# Designing a helical minibinder against a Eubacteriales cell wall hydrolase

An arginine on a loop was the most distinctive residue at this site on a Eubacteriales cell wall hydrolase, offering a positive charge beside a run of hydrophobic and aromatic side chains. All structures here were computer models, and all binding effects were predicted from them rather than measured.

Target sequence: MRYELTAEERDTVERVVMAEAGGESYEGQVLVAQCILNAAEKLGQQPSEAVVTLRYAKGRPEPTQSVRDAVAAVFDRGETITDEPILYFYAPARTTSEWHESQIFVIEVGGHRFFAERSTQ

Starting 90-residue binder: NELAEAVEASLDALEAEIDAVEEAVEESENISRRQRRRFRRTIRELRDDLRALRRRLRRVADNLSPRSADKMQFIIGMAFHQLQHILEML

Structure prediction before any mutation:
């Protein structure tokens, strides 16, 4: 079952995706929304609470329609670009992140690389 | 308990990374005052999260389950993720 978001919860998630990926393609925005959904499920919290607990971006910019559409696709319709449990992402603009690259690389869209959690157990 | 030792090592690594990123934030010439305040707040919150995890770990170390250890490691990994995002903006 996907999450049932109130209008306020949806707005919060949309604004966080906007802060994290507003400049990315629709596909990149869907992937970031997938990361948030997967992180919320792993934490056991509503997505609007999980983004605060996990310290996602604090800005709350007005979301574009592209971002709103991406959030609806993932949270309302269960759409995914990958079935892999992606959790992390970054854009290697100036330097490569050794921490991110030590995780399980899944997909790259635009300048963003997306990763699933590597087990350390 | 090997699970507890692994989590403790991850917390030690996270603390070192928090310290390094905090120094980078203070020395950066490429961010606004508002951005610096926001980063400081996030860093403070991550440090508080780290301290809370250390306290929780010490209460349960002898009986730490794989599931609880996994959840702690996930939270630690997200902290590394957030610290990297700060670094990219400096």
């Amino acid at each position: 079952m996907r999450y049932e978001l109130t209008a306020e919860e949806r707005d919060t998630v949309e604004r966080v995706v906007m802060a994290e990926a507003g400049g990315e393609s629709y596909e990149g925005q869907v992937l970031v929304a997938q990361c948030i959904l997967n992180a919320a499920e792993k934490l056991g919290q509503q997505p609007s609470e999980a983004v605060v607990t996990l310290r996602y971006a604090k800005g709350r910019p007005e979301p574009t329609q592209s971002v709103r559409d991406a959030v609806a696709a993932v949270f309302d319709r269960g759409e995914t670009i990958t079935d892999e449990p992606i959790l992390y992402f970054y854009a290697p603009a100036r330097t490569t992140s050794e921490w991110h690259e030590s995780q399980i690389f899944v997909i790259e869209v635009g300048g963003h690389r997306f990763f699933a959690e590597r087990s350390t157990q | 308990n090997e699970l507890a030792e692994a989590v403790e090592a991850s917390l030690d690594a996270l603390e070192a990374e928090i310290d390094a990123v905090e120094e980078a934030v203070e020395e950066s010439e490429n961010i606004s005052r508002r951005q610096r305040r926001r980063f400081r707040r996030t860093i403070r919150e991550l440090r508080d999260d780290l301290r809370a995890l250390r306290r929780r770990l010490r209460r349960v170390a002898d009986n730490l389950s794989p599931r609880s250890a996994d959840k702690m490691q996930f939270i630690i990994g997200m902290a590394f993720h957030q610290l990297q995002h700060i670094l990219e903006m400096l």

That arginine, target Arg55, formed salt bridges with Glu45 and Asp49 on binder helix 2. Helix 3 supplied most other contacts, running from target Leu43 past Tyr88 to Trp99 and His100. Each design mutated the working design, meaning the best binder so far.

## Design 1: Phe74→Tyr/Phe80→Val

Benchmarked against the starting binder, the Phe74→Tyr/Phe80→Val variant ranked lower for predicted binding. On helix 3, Phe74 had nestled against target Ala39, Lys42, Leu54 and Leu87. Tyrosine added hydrogen bonds to target Tyr56 and the Leu87 backbone, while position 80 traded target Trp99 for His100. The binder shifted and helix 2 lost contacts with target Arg55, which may have outweighed the gains.

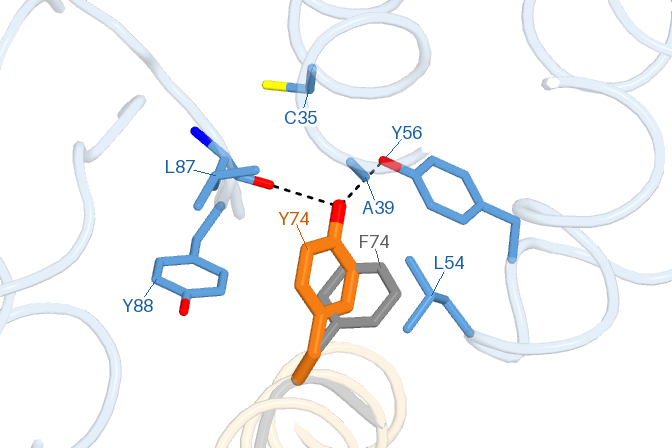
Phe74→Tyr, with the old binder overlaid on the new pose, shows the old side chain in gray, the new in orange, and target residues including Tyr56 and Leu87 in blue. Throughout, dashed lines are the polar contacts of just the one model drawn; the description keeps to bonds found in a majority of the models.

## Design 2: Arg41→His/Leu46→Val

With Arg41→His/Leu46→Val in helix 2, modelled binding appeared greatly diminished. Position 41 only grazed target Lys58 either way. Leu46 had leaned on target Arg55, a contact the shorter valine did not hold, and binder Gln82 lost its hydrogen bond to the target Leu54 backbone. Lost reach is a plausible cause, though neither mutation was tried alone.

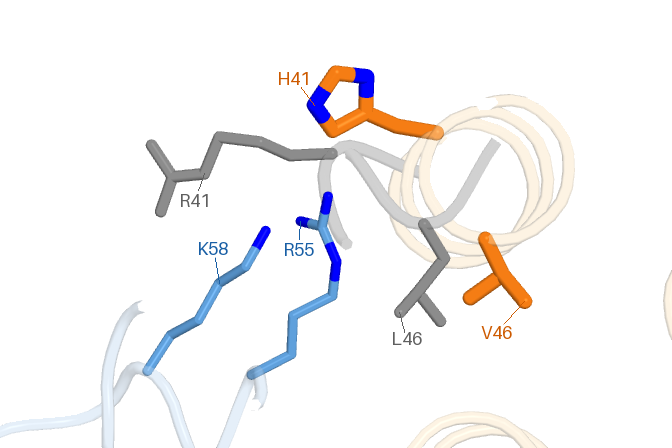
Leu46→Val and Arg41→His are shown with target Arg55 and Lys58.

## Design 3: Gly77→Tyr

Predicted binding strength for Gly77→Tyr seemed far lower than for the working design. Gly77, on helix 3, had just brushed target Tyr88 and Trp99, and with tyrosine the binder could not be placed reliably. Glycine probably let the helix approach these rings where a bulky side chain had no room.

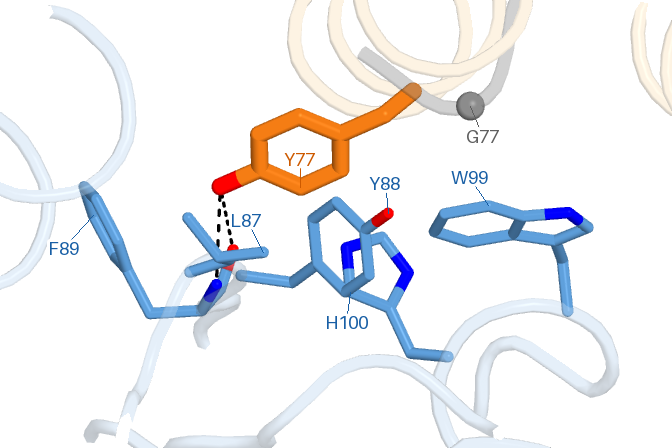
Gly77→Tyr is shown with target Tyr88, Phe89, Trp99 and His100.

## Design 4: Met78→Tyr/Glu88→Met

The affinity of the Met78→Tyr/Glu88→Met variant was estimated to be lower than the working design's. On helix 3, tyrosine kept methionine's contacts with target Leu54, Tyr56 and Tyr88 and added hydrogen bonds to Tyr56 and the Leu87 backbone. Binder position 88 moved from target Tyr90 to Ala91 and Ala93. As in design 1, the binder shifted and shed some contacts with target Arg55, perhaps the price of accommodating tyrosine.

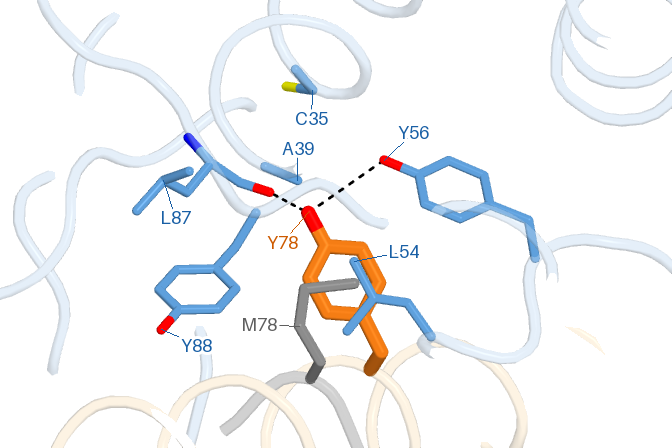
Met78→Tyr is shown among target Leu54, Tyr56, Leu87 and Tyr88.

## Design 5: Leu3→Tyr/Arg41→Phe

The Leu3→Tyr/Arg41→Phe variant was predicted to engage the target less strongly than the working design. Position 3, on helix 1, went from having no lasting partner to touching target Gln121, while position 41 still only skimmed target Lys58. Binder Asp70 gained a salt bridge to target Lys42. These contacts did not explain the decline.

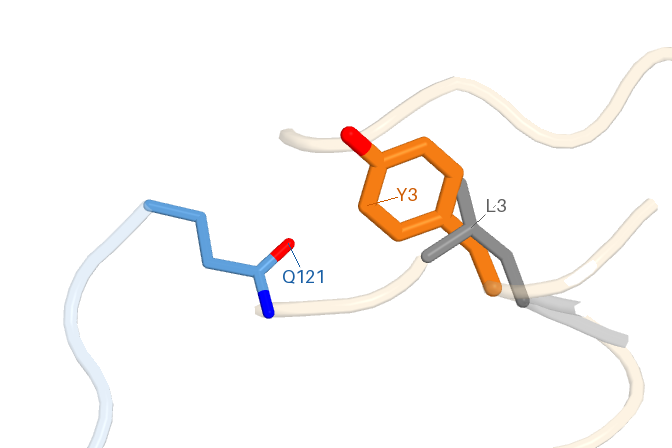
Leu3→Tyr is shown beside target Gln121.

## Design 6: Phe80→His/Leu90→Arg

Against the working design, Phe80→His/Leu90→Arg ranked far higher for predicted binding, and both mutations were carried forward. Histidine lay against target Trp99 as phenylalanine had, but with a smaller, more polar ring. The binder's terminal residue 90 made no stable contact in either form. Nearby, binder Glu88 gained contact with target Arg94 and a hydrogen bond to His112. This end of helix 3 may have seated better, though the pair could not reveal which mutation was responsible.

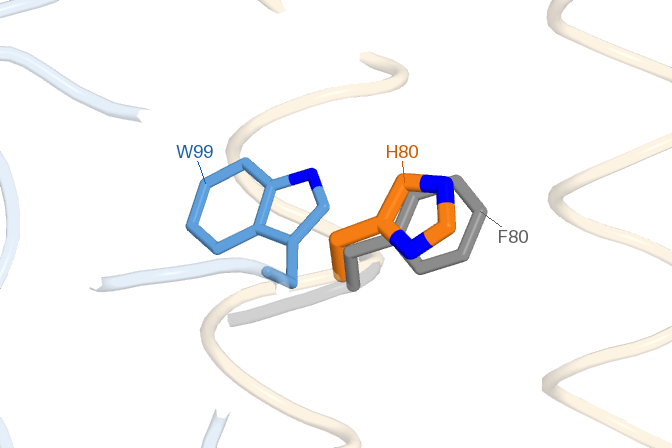
Phe80→His is shown beside target Trp99.

## Design 7: Phe74→Leu

In the presence of Phe74→Leu, computed binding appeared enhanced, and this became the working design. Leucine kept target Ala39, Lys42 and Leu54, exchanging Leu43 and Leu87 for Tyr88. As the binder repositioned, its His81 hydrogen-bonded to target Glu20, its Gln82 bonded to the target Arg55 backbone, and its Gln84 met target Tyr90. The smaller hydrophobe probably let helix 3 settle better, despite some lost packing between helix 2 and target Arg55.

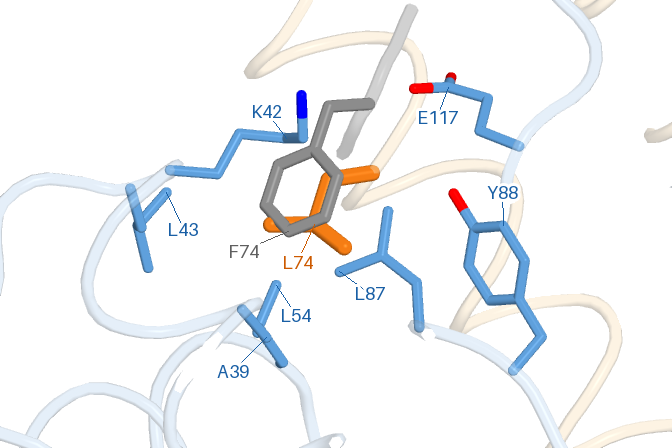
Phe74→Leu is shown among target Ala39, Lys42, Leu54 and Tyr88.

## Design 8: Leu74→Lys/Ile75→Val

Modelled binding strength for Leu74→Lys/Ile75→Val fell far below that of the working design. Leu74 had occupied the patch around target Ala39 and Leu54, which Ile75 only grazed, and the variant yielded no trustworthy complex. Putting a charge into that largely nonpolar patch seems the likelier problem.

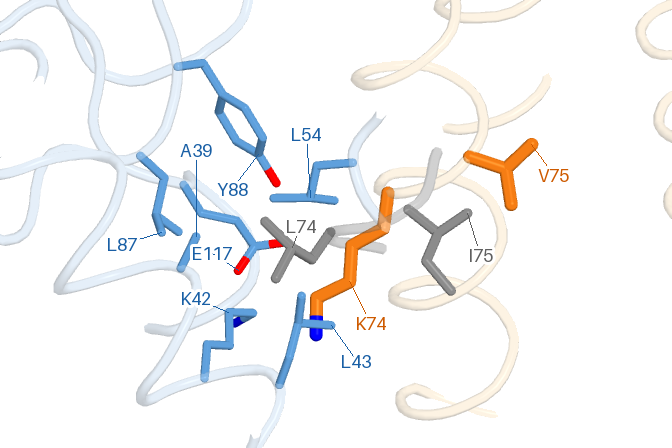
Leu74→Lys and Ile75→Val are shown with target Ala39, Lys42, Leu43 and Leu54.

## Design 9: Leu46→Tyr

The Leu46→Tyr variant's affinity was estimated to be much lower than the working design's. Tyrosine rested against target Arg55, which leucine by now scarcely reached. Helix 3 gained contacts with target Ala91, Thr95 and His100, but binder Leu74 lost target Tyr88, binder His81 lost target Glu20, and binder Gln84 lost target Tyr90. Extra bulk on helix 2 may have disturbed its neighbor's fit.

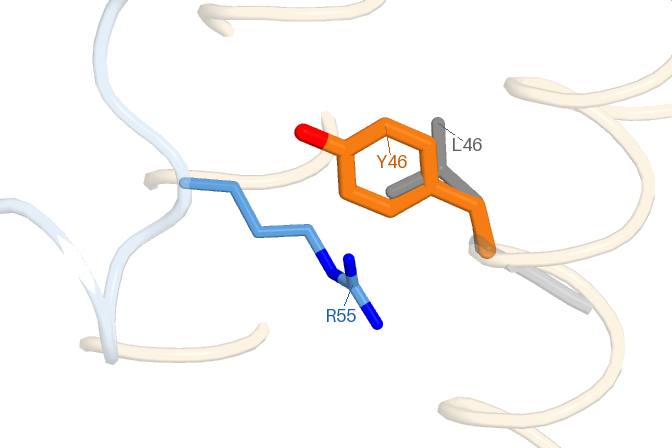
Leu46→Tyr is shown beside target Arg55.

## Design 10: Gln82→Leu/Leu87→Glu

The Gln82→Leu/Leu87→Glu variant was expected to engage the target far less strongly than the working design, and its placement was uncertain. On helix 3, Gln82 had hydrogen-bonded to the target Arg55 backbone, and binder Leu87 had touched target Thr95. A leucine side chain cannot make that bond, and glutamate puts charge in place of a nonpolar contact, so either could have hurt.

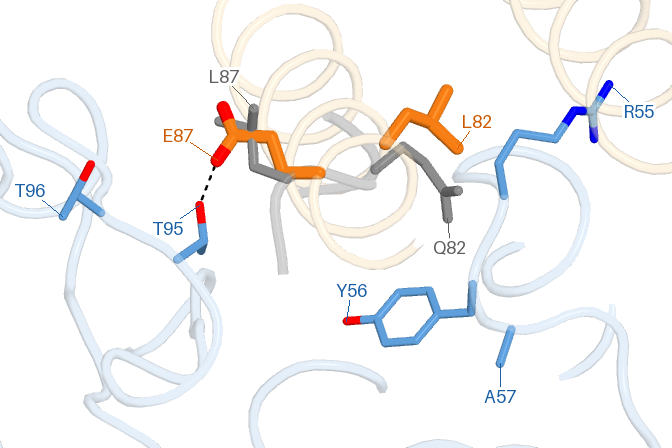
Gln82→Leu and Leu87→Glu are shown with target Arg55, Tyr56 and Thr95.

## Design 11: His81→Gln/Gln82→Asn

Compared with the working design, His81→Gln/Gln82→Asn ranked higher for predicted binding, and both helix 3 mutations were kept. Gln81 retained histidine's hydrogen bond to the target Phe89 backbone, gave up target Glu20, and bonded to and pressed against target His100. The shorter Asn82 still reached the target Arg55 backbone. Binder Gln84 switched from the backbone of target Thr95 to its side chain. Together, the amides seemed to suit this polar stretch better.

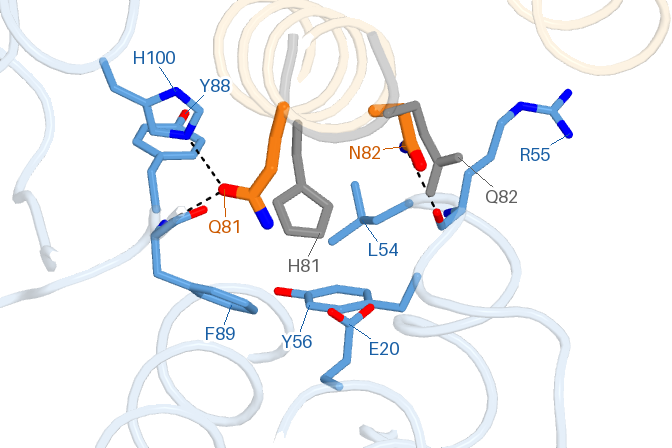
His81→Gln and Gln82→Asn are shown with target Glu20, Arg55, Phe89 and His100.

## Design 12: Met78→His/His85→Lys

With Met78→His/His85→Lys, predicted binding appeared unaffected, so the working design stood. Histidine kept methionine's packing and added hydrogen bonds to target Tyr56 and the Leu87 backbone. Farther along helix 3, Lys85 formed a salt bridge with target Glu20, where His85 had lacked a steady partner. Polar groups must shed water to pair up, which may have cancelled the benefit.

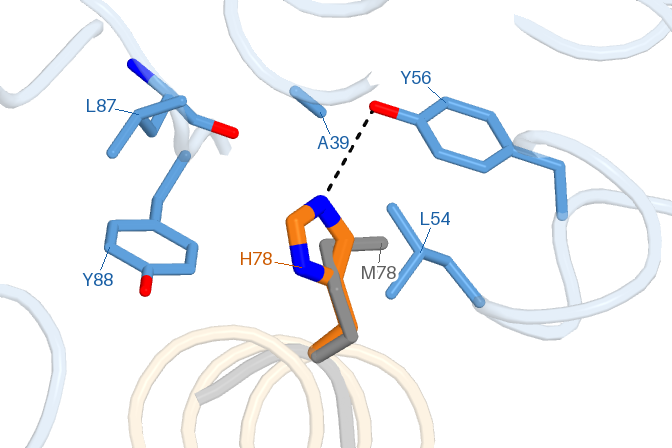
Met78→His is shown among target Leu54, Tyr56, Leu87 and Tyr88.

## Design 13: Leu57→Asn/Arg90→Leu

Computed binding strength for Leu57→Asn/Arg90→Leu seemed level with the working design, and neither mutation was adopted. Position 57, on helix 2, had no lasting target contact before or after. Binder position 90 lost a hydrogen bond between its backbone and target Arg94, apparently at little cost. This hinted that His80 had mattered more than Arg90 in design 6.

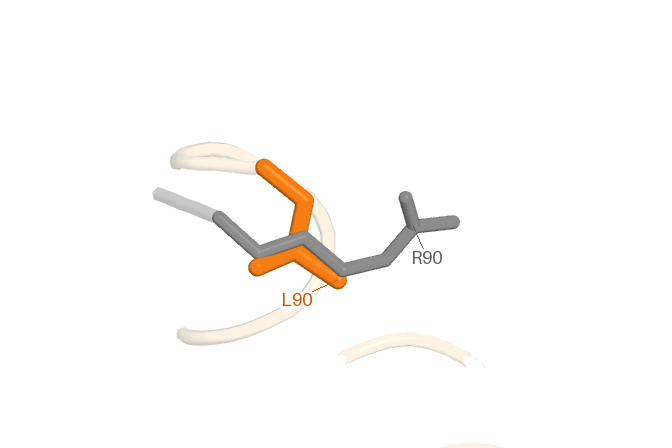
Arg90→Leu is shown with no target residue near enough to draw.

## Design 14: Asp70→Gly/Met78→His

The Asp70→Gly/Met78→His variant's affinity was estimated to be close to that of the working design, which was retained. On helix 3, Asp70 had sat near the similarly charged target Glu117, whereas glycine merely brushed target Lys42. His78 repeated its hydrogen bonds from design 12. Any relief of repulsion may have been offset by glycine's poor helix-forming tendency.

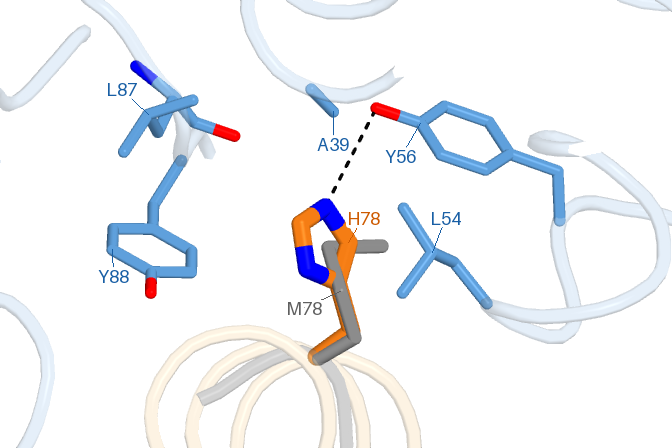
Met78→His is shown with target Ala39, Tyr56, Leu87 and Tyr88.

## Design 15: Met78→His/Arg90→Leu

The Met78→His/Arg90→Leu variant was predicted to engage the target about as strongly as the working design and was not kept. His78 again bonded to target Tyr56 and the Leu87 backbone, while Leu90 only skimmed target Arg94 in place of the earlier hydrogen bond. Both mutations thus looked roughly neutral across different pairings.

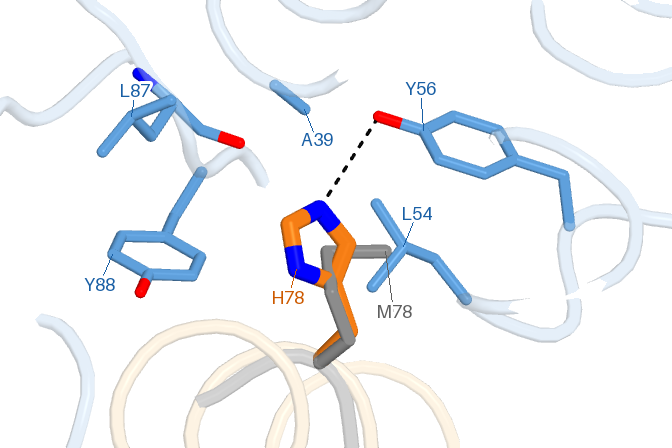
Met78→His is shown beside target Leu54, Tyr56 and Leu87.

## Design 16: His80→Phe/Gln81→Asn

Benchmarked against the working design, His80→Phe/Gln81→Asn ranked far lower for predicted binding. Phe80 still met target Trp99. Asn81 kept the hydrogen bonds to target His100 and the Phe89 backbone but, being one carbon shorter, no longer packed against His100. That loss, the reversal of His80, or both could account for the drop.

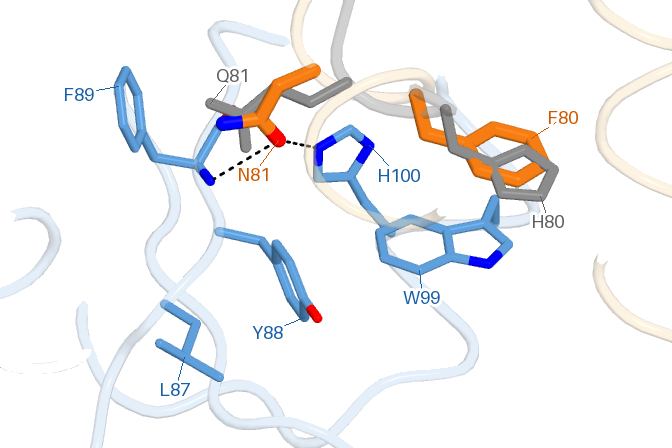
Gln81→Asn and His80→Phe are shown with target Phe89, Trp99 and His100.

## Design 17: Leu46→Pro/Met78→Phe

In the presence of Leu46→Pro/Met78→Phe, modelled binding appeared sharply diminished. Position 46 lost its faint contact with target Arg55. Phe78 kept methionine's partners and added target Ala39, while binder Leu74 lost target Tyr88. Proline lacks the backbone hydrogen that a helix relies on and may have distorted helix 2, although crowding by the new ring was also possible.

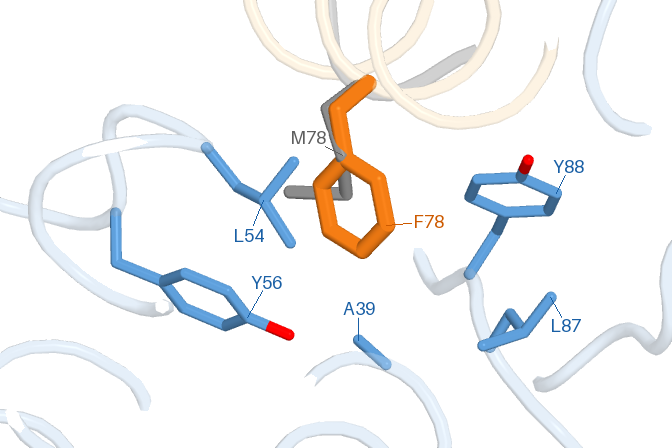
Met78→Phe is shown among target Ala39, Leu54, Tyr56 and Tyr88.

## Design 18: Gln81→Phe/Arg90→Tyr

Predicted binding strength for Gln81→Phe/Arg90→Tyr seemed lower than for the working design. Phe81 lay against target Tyr56 and Phe89 but forfeited glutamine's hydrogen bonds, and binder position 90 let go of target Arg94. Since position 90 had tolerated leucine, the missing amide at 81 was the likelier cause.

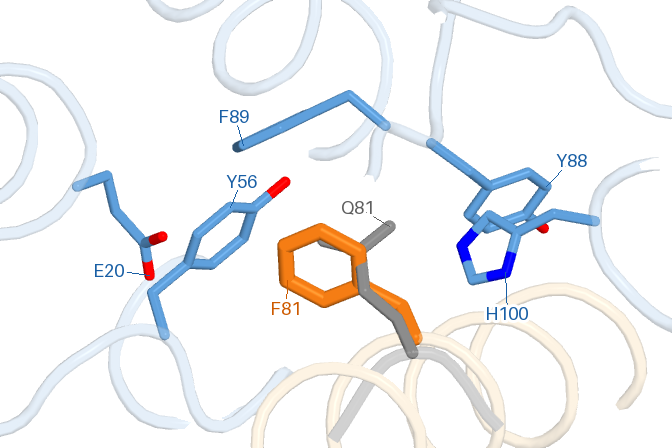
Gln81→Phe is shown with target Tyr56, Phe89 and His100.

## Design 19: Gln73→Glu/Met78→His

The affinity of Gln73→Glu/Met78→His was estimated to be near that of the working design, which stayed in place. Position 73, on helix 3, remained at the fringe of target Tyr88. His78 kept methionine's packing and bonded to target Tyr56. Binder Asp70 no longer sat close to target Glu117, but binder Leu74 lost target Tyr88, changes that may have balanced out.

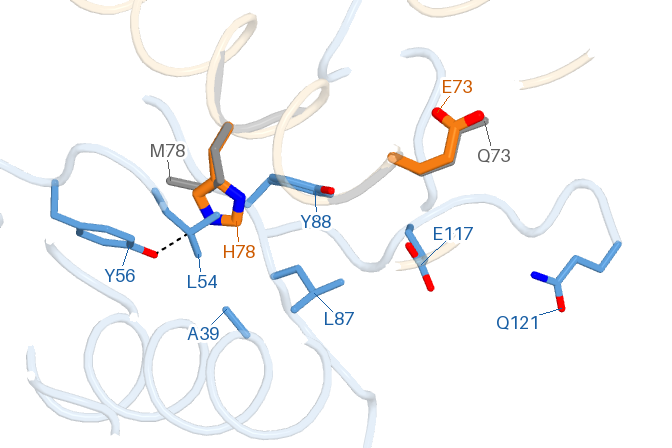
Met78→His and Gln73→Glu are shown with target Tyr56, Tyr88 and Glu117.

## What the predictions favor for this target

The best binder overall was design 11, carrying Phe74→Leu/Phe80→His/His81→Gln/Gln82→Asn/Leu90→Arg. Its predicted binding was far better than the starting binder's, and its interface was modelled with confidence.

Final sequence: NELAEAVEASLDALEAEIDAVEEAVEESENISRRQRRRFRRTIRELRDDLRALRRRLRRVADNLSPRSADKMQLIIGMAHQNLQHILEMR

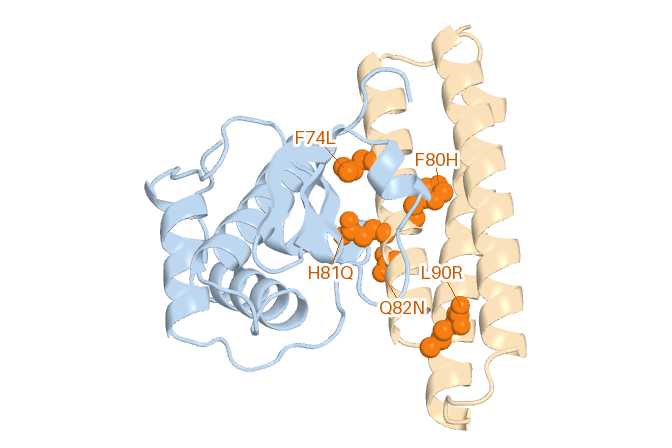
The final complex shows the target in pale blue and the binder in pale orange, with side chains that differ from the start as orange spheres.

Helix 3 carried most of the interface. Against the patch formed by target Ala39, Leu54, Tyr56 and Tyr88, the predictions favored leucine at binder position 74 and methionine at 78, with histidine an apparently equal alternative there. Farther along, they favored binder His80 against target Trp99, Gln81 bridging target His100 and the Phe89 backbone, and Asn82 reaching the target Arg55 backbone, although these preferences came from paired mutations. Binder Gln84 and Glu88 held the loop around target Thr95, while the acidic Glu45 and Asp49 of helix 2 paired with target Arg55.

The predictions argued against bulk at binder position 77 and, less directly, against charge at 74 or hydrophobic replacements at 81 and 82. Every design that replaced binder Leu46 fared far worse, despite that residue's modest contact. Extra hydrogen bonds or salt bridges did not reliably improve predicted binding, so each is best weighed against what it displaces elsewhere.